The target is a thioester dehydrase from Shewanella. The site on it combines a short, largely nonpolar helix, an exposed strand and the loops around them. The binder is a 69-residue minibinder.

Target sequence: MTKSQLPHVLEHQSDACSASWRLQIAADHPAFAGHFPDHPILPGVVQLDWAVRMGCQQFGYPLAIAQIEVLKFQQLIVPNTQVTLTIKHDVAKQKLQFSLTDGERRFASGRIAFGTEANP

Starting binder: QNFSFEFELELEGKKYKNAKEIIEDYMKITGKTEEEVEAIRKEAEKYEDIPKEVVFLIFLYMEMLLSNQ

The predicted pose of the binder on its target:
Amino acid sequence: MTKSQLPHVLEHQSDACSASWRLQIAADHPAFAGHFPDHPILPGVVQLDWAVRMGCQQFGYPLAIAQIEVLKFQQLIVPNTQVTLTIKHDVAKQKLQFSLTDGERRFASGRIAFGTEANP
Amino acid sequence: QNFSFEFELELEGKKYKNAKEIIEDYMKITGKTEEEVEAIRKEAEKYEDIPKEVVFLIFLYMEMLLSNQ
Repeated sequence: MTKSQLPHVLEHQSDACSASWRLQIAADHPAFAGHFPDHPILPGVVQLDWAVRMGCQQFGYPLAIAQIEVLKFQQLIVPNTQVTLTIKHDVAKQKLQFSLTDGERRFASGRIAFGTEANP
Repeated sequence: QNFSFEFELELEGKKYKNAKEIIEDYMKITGKTEEEVEAIRKEAEKYEDIPKEVVFLIFLYMEMLLSNQ
């Protein structure tokens, strides 16, 4: 299988155009295997994968993204970290803006673009 | 190919605009060969729902972050 295990969710809130999840990044999460000897970090691709899967589930998009825009990784996420995934849905443009943060700490962010022809 | 992304290191602030810049810095910083870079590219193909060029570049970037510590 090609998809990482989704993280443990401590809290979840949502409304029509946004959602947030408080996540526990467990030290024994499989994604830390091989990344890296003596310096375990949460892979950036896993962070993006989680944002895509959780955002698509929340807002009803297929897992077929057209483009990733303005992708940033700013701080490393280490084992036993709690982080908040926040997603804002721009319905008109069919985009999801995600961020991973802990208070003032910013770990990652990006914008996920989908096709615009779902129902014409 | 209207693919764009930014990588920001909190410690360095470097921003990459294309794959060539990332690959060049990755090889310089890590000492990896072109063959090793291609192995990472093949590893990126395991991710079906994210464009594999994006996955590949993330792999390189995250290793550079670790190596600079």

The effects on binding described here, like the structures, come from computation and have not been measured. Each round modifies the best design so far, called the template. Replaced residues always belong to the binder, and the residues they touch belong to the target.

Round 1 combines Phe7Tyr, Ile58Pro and Glu63Ala. Loop residue Phe7 rests on Phe73. In the binder's third helix, Ile58 covers Gly44, Val45, Leu71 and Phe73, while Glu63 meets Phe36. Predicted call: worse. No reliable pose emerges. Proline is a plausible culprit because it disrupts helices, but it is not tested alone.

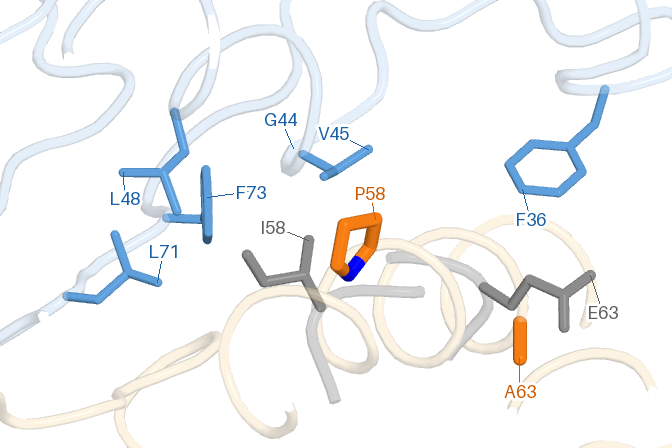
Ile58Pro and Glu63Ala overlaid on the template's pose near target Phe36, Val45 and Phe73, with old side chains gray, new ones orange and target residues blue. Here and below, any dashes link polar atoms that lie close in one sampled model; the description keeps to bonds found in a majority of the models.

Round 2 brings Glu6Asn, Ile29Arg and Ile50Glu. Glu6 pairs its backbone with Leu71 and Lys72, Ile29 in the first helix has no lasting contact, and loop residue Ile50 lies against Leu48 and Asp49. Judged against the template, the set confers diminished predicted binding. Placement becomes uncertain, possibly because Glu50 puts a negative charge beside a leucine and an aspartate.

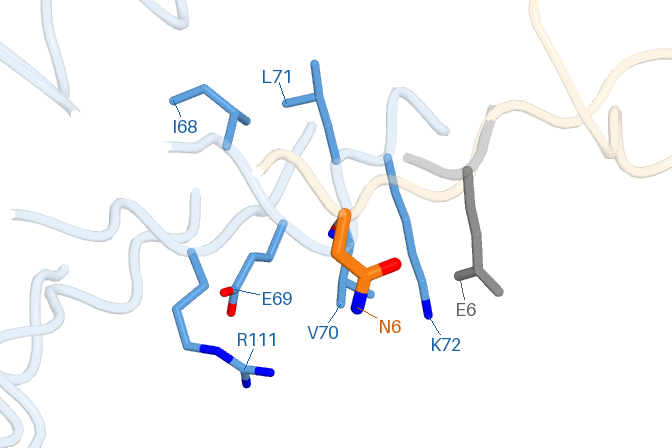
Glu6Asn overlaid on the template's pose beside target Leu71 and Lys72.

Round 3 pairs Glu6Asn with two third-helix replacements, Val54Leu and Leu66Ile. Val54 grazes Leu48 and Leu71, and Leu66 sits on Phe36 and His39. Carrying these, the binder is predicted to be about as strong as the template. Leu54 reaches Ile68, Ile66 adds Ile41, and the binder's Leu9 meets Leu71, but Asn6 lacks the earlier backbone pairing. Gains and losses may cancel.

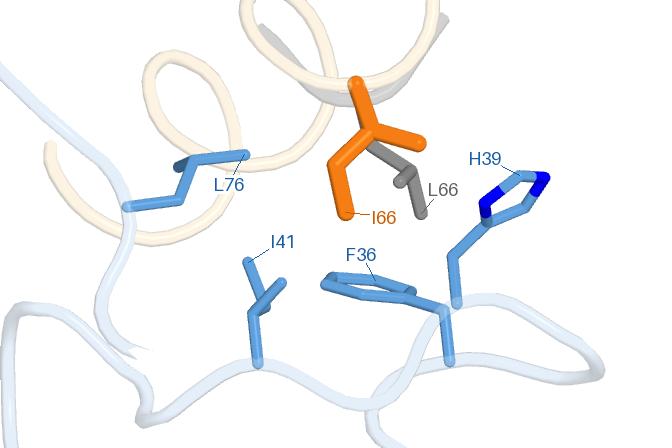
Leu66Ile among target Phe36, His39, Ile41 and Leu76.

Round 4 tries Glu48Arg, at a loop position with no steady contact. For this variant, modelled affinity holds steady. Arg48 also stays free, which may explain why reversing the charge matters little, although the binder's Leu66 picks up Ile41.

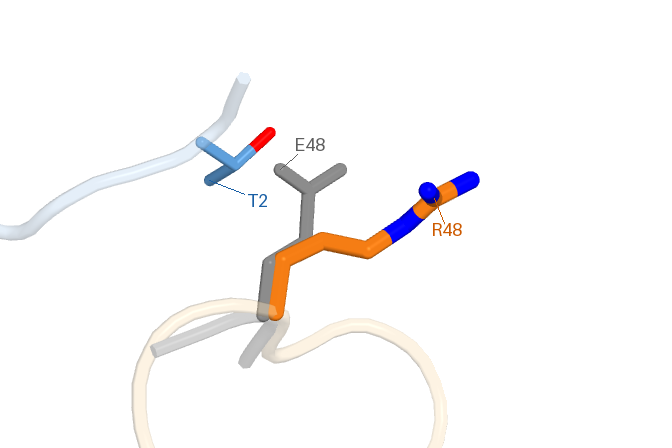
Glu48Arg near target Thr2.

Round 5 changes the same free glutamate with Glu48Val. If we introduce it, we see looser predicted binding. The pose is unreliable, and contacts do not explain why. Valine branches close to the backbone and might restrict the loop's shape.

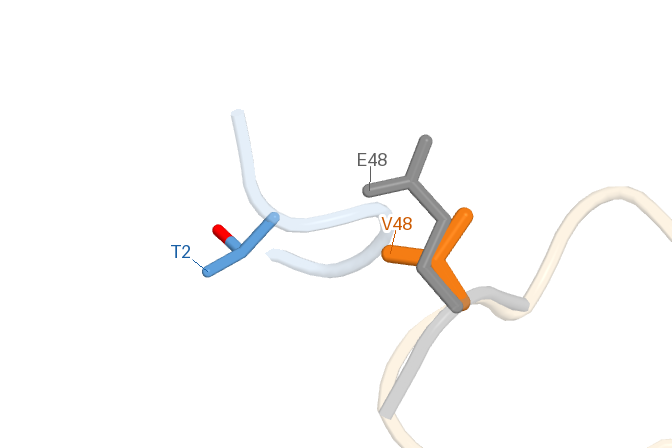
Glu48Val near target Thr2.

Round 6 makes Ile50Val, shortening the side chain that lies on Leu48 and Asp49. Computed call: worse. The binder has no dependable placement. Only a methyl group is removed, which suggests that reach matters here.

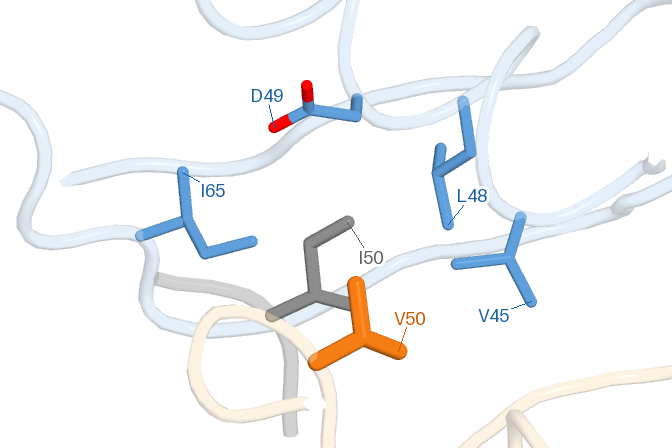
Ile50Val beside target Val45, Leu48 and Asp49.

Round 7 applies Glu63Leu to the helix residue facing Phe36. Against the template, it confers essentially no change in predicted binding. Leu63 lies on the same ring, so the contact probably needs only the carbon portion that both side chains offer.

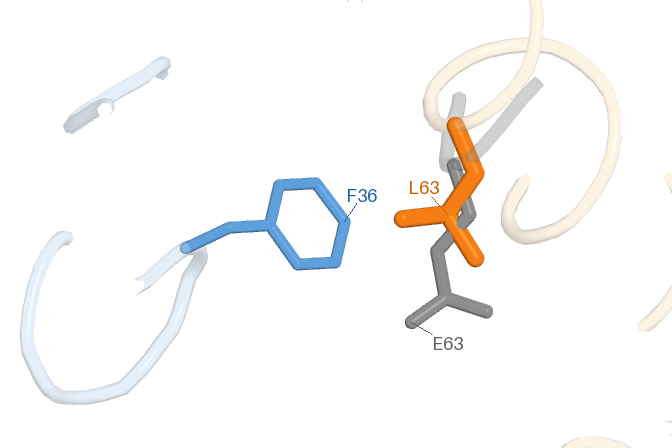
Glu63Leu against target Phe36.

Round 8 groups Phe3Ile, Glu10Ser, Asp49Glu and Phe59Val. Phe3 brushes Gln67 and Ile68, and strand residue Glu10 brushes Gln74. The binder's Asp49 forms a salt bridge with Lys3 and touches Leu63, while Phe59 covers Val45. Carrying all four, the binder is probably weaker than the template. No trustworthy pose results. Smaller nonpolar side chains or a displaced salt bridge could be responsible.

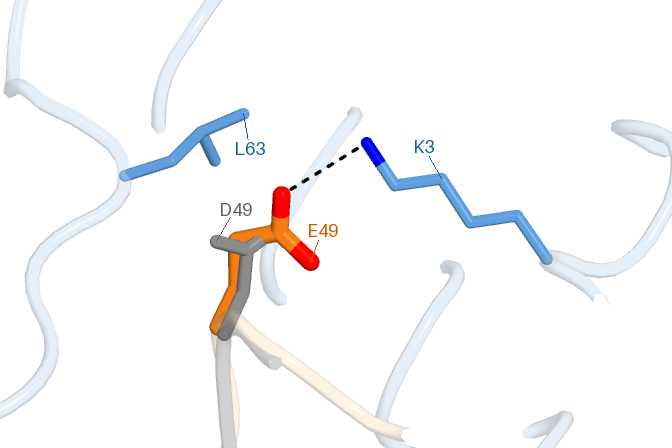
Asp49Glu near target Lys3 and Leu63.

Round 9 joins Ser4Gly, Glu6Arg, Glu48Asp and Ile58Phe. Ser4 skims Ile68 through Val70, Glu6 pairs with the target strand, Glu48 is free, and Ile58 sits between the target's helix and strand. For this variant, predicted affinity declines. The pose is unresolved. A phenyl ring may crowd the space isoleucine fills, though the other replacements could contribute.

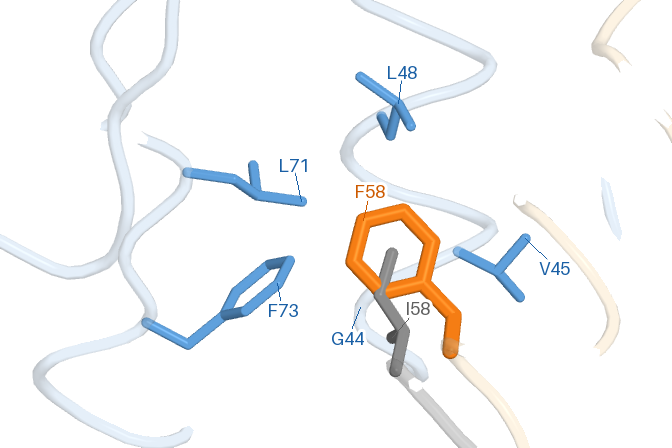
Ile58Phe among target Gly44, Val45, Leu71 and Phe73.

Round 10 takes Val54Leu alone, where valine only grazes Leu48 and Leu71. If we introduce it, the model gives tighter binding, and this becomes the template. Leu54 settles against Ile68, so its extra length apparently bridges a nonpolar gap. The companion replacements in round 3 may have masked this benefit.

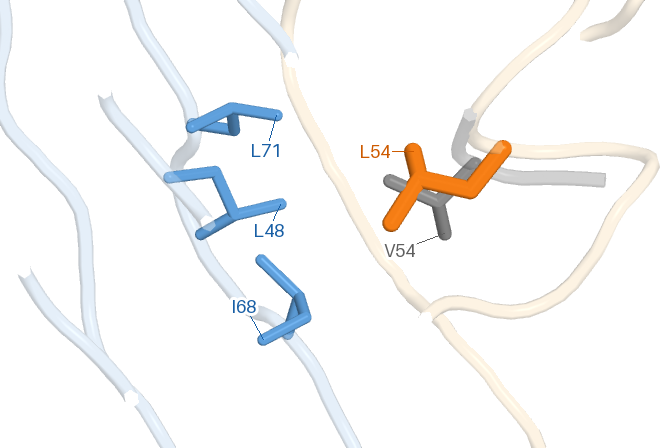
Val54Leu with target Leu48, Ile68 and Leu71.

Round 11 makes Glu6Asn, Asp49Gly and Leu66Ile. In the new template, Glu6 hydrogen-bonds to Gln67 and pairs with the backbone of Ile68 and Val70. Asp49 bridges to Lys3, and Leu66 touches Phe36, His39 and Leu76. Predicted call: worse. No convincing pose remains. This variant differs from round 3 only by Asp49Gly, so losing the salt bridge or loosening the loop is the likely cost.

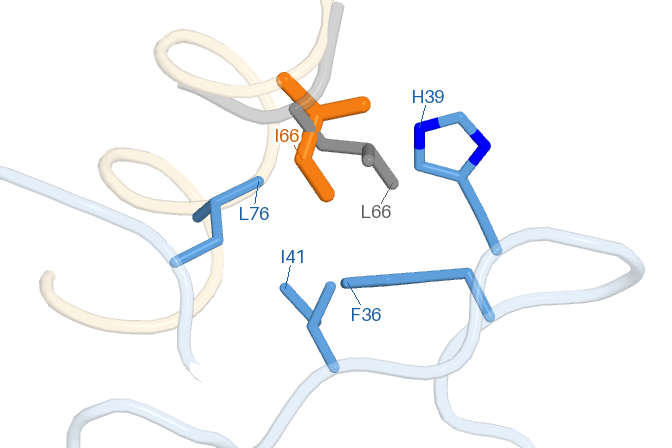
Leu66Ile beside target Phe36, His39, Ile41 and Leu76.

Round 12 brings Lys46His, Ile50Leu, Tyr61Phe and Leu65Ile. Lys46 skims Met1, and Ile50 lies on Leu48 and Asp49. On the third helix, Tyr61 leans on Phe73 and hydrogen-bonds to its backbone, while Leu65 meets Leu76. Judged against the template, the set leaves predicted binding about the same. His46 is free, Leu50 keeps Leu48, Phe61 only brushes Phe73, and Ile65 keeps Leu76. The binder's Phe3 gains Ile68, perhaps offsetting the lost hydrogen bond.

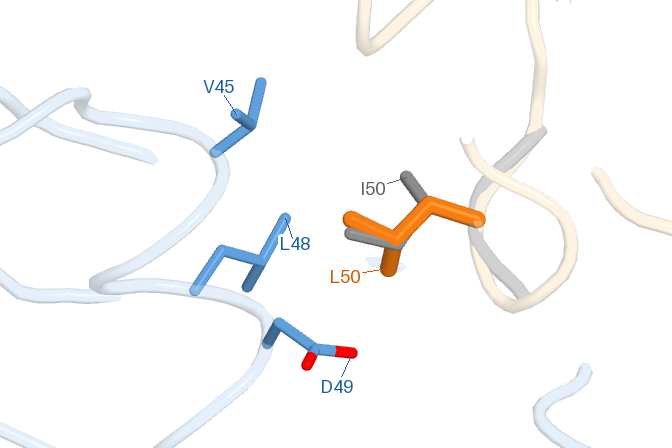
Ile50Leu beside target Val45, Leu48 and Asp49.

Round 13 combines Phe3Val, Glu8Thr and Leu66Tyr. Phe3 grazes Ile65, strand residue Glu8 grazes Val70 through Lys72, and Leu66 touches Phe36, His39 and Leu76. Carrying these, the binder is expected to be no stronger or weaker than the template. Val3 skims Ala66, and Thr8 rests on Lys72. Tyr66 hydrogen-bonds to His39 and touches Ile41 and Leu76, but binder positions 63 and 66 both lose Phe36, in what looks like an even trade.

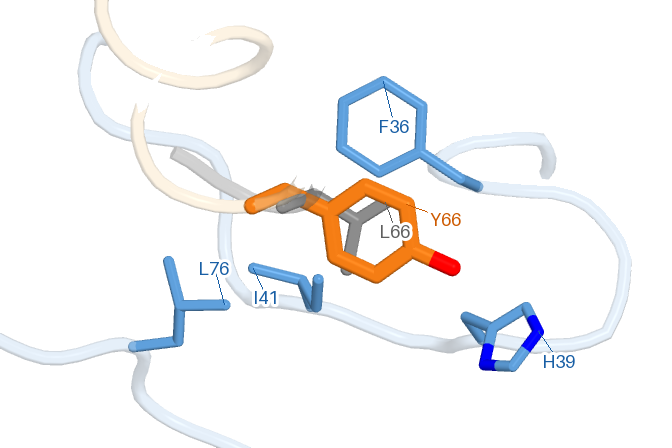
Leu66Tyr among target Phe36, His39, Ile41 and Leu76.

Round 14 groups Phe3Leu, Ser4Leu, Ile50Ala and Ile58Phe. Phe3 and Ser4 lightly touch the stretch from Ile65 to Ile68, while Ile50 and Ile58 both lie against the target helix. For this variant, computed affinity declines sharply. No credible pose is found. Shrinking position 50 while enlarging position 58 may spoil the fit twice over, consistent with rounds 6 and 9.

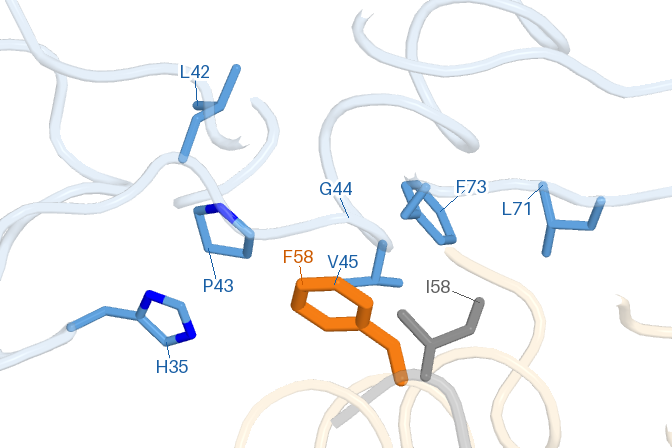
Ile58Phe near target Gly44, Val45, Leu71 and Phe73.

Round 15 makes three loop replacements, Ser4Asn, Lys46Asn and Glu48Gly. Ser4 skims Ala66 through Ile68, Lys46 brushes Met1, and Glu48 rests on Met1. If we introduce them, we see much tighter predicted binding, and the variant becomes the template. Asn4 pairs its backbone with Ala66, Asn46 is free, and Gly48 grazes Lys3. The binder's Tyr47 now lies on the target's Lys3 and hydrogen-bonds to its Ser4, while the binder's Phe59 leaves Val45. Glycine may let the loop reposition Tyr47, but no replacement can be credited individually.

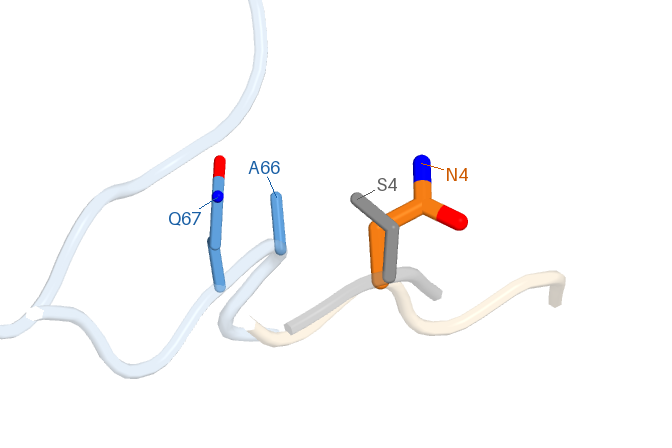
Ser4Asn beside target Ala66 and Gln67.

Round 16 joins Phe7Pro, Glu12Met, Tyr61Leu and Met64Ile. In this template, loop residues Phe7 and Glu12 and helix residue Met64 have no steady contacts, while Tyr61 still leans on and hydrogen-bonds to Phe73. Predicted call: better, and all four are kept. Pro7 rests on Ile68 and Glu69, and Met12 pairs with the backbone of Phe73 and touches Gln74. Leu61 only brushes Phe73, Ile64 is free, and the binder's Phe3 leaves Ile65. The binder's Glu8 and Glu10 gain backbone bonds along Glu69, Leu71 and Phe73. This longer strand pairing plausibly explains the gain, though its cause is not isolated.

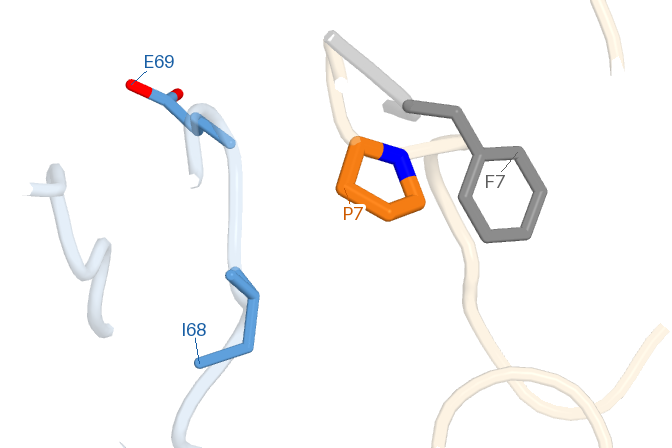
Phe7Pro against target Ile68 and Glu69.

The round 16 design is the best overall, carrying the replacements from rounds 10, 15 and 16. Its modelled interface is confident, and its predicted binding is far better than that of the starting binder.

Final binder: QNFNFEPELELMGKKYKNAKEIIEDYMKITGKTEEEVEAIRKEAENYGDIPKELVFLIFLLMEILLSNQ

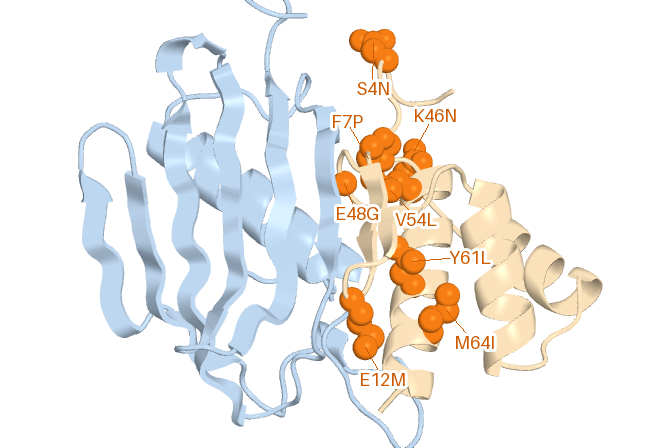
The final complex, with the target pale blue, the binder pale orange and side chains that differ from the start as orange spheres.

The predictions favor a binder that pairs with the target's exposed strand and covers the nonpolar surface beside it. Binder positions 8, 10 and 12 supply backbone hydrogen bonds to target Glu69, Leu71 and Phe73, and Glu10 adds a salt bridge to Lys72. The third helix supplies nonpolar side chains: leucine at 54 for Ile68, isoleucine at 58 and methionine at 62 around Gly44 and Phe73, and bulky residues at 59, 65 and 66 for Phe36, His39 and Leu76. Position 63 accepts glutamate or leucine. In the binder's loop, the models favor tyrosine at 47 for the target's N-terminus and isoleucine or leucine at 50 for its helix.

They disfavor valine at binder positions 48 and 50, and glycine in place of the binder's Asp49. Alanine or glutamate at 50 and proline or phenylalanine at 58 also look best avoided, though those appear only alongside other replacements.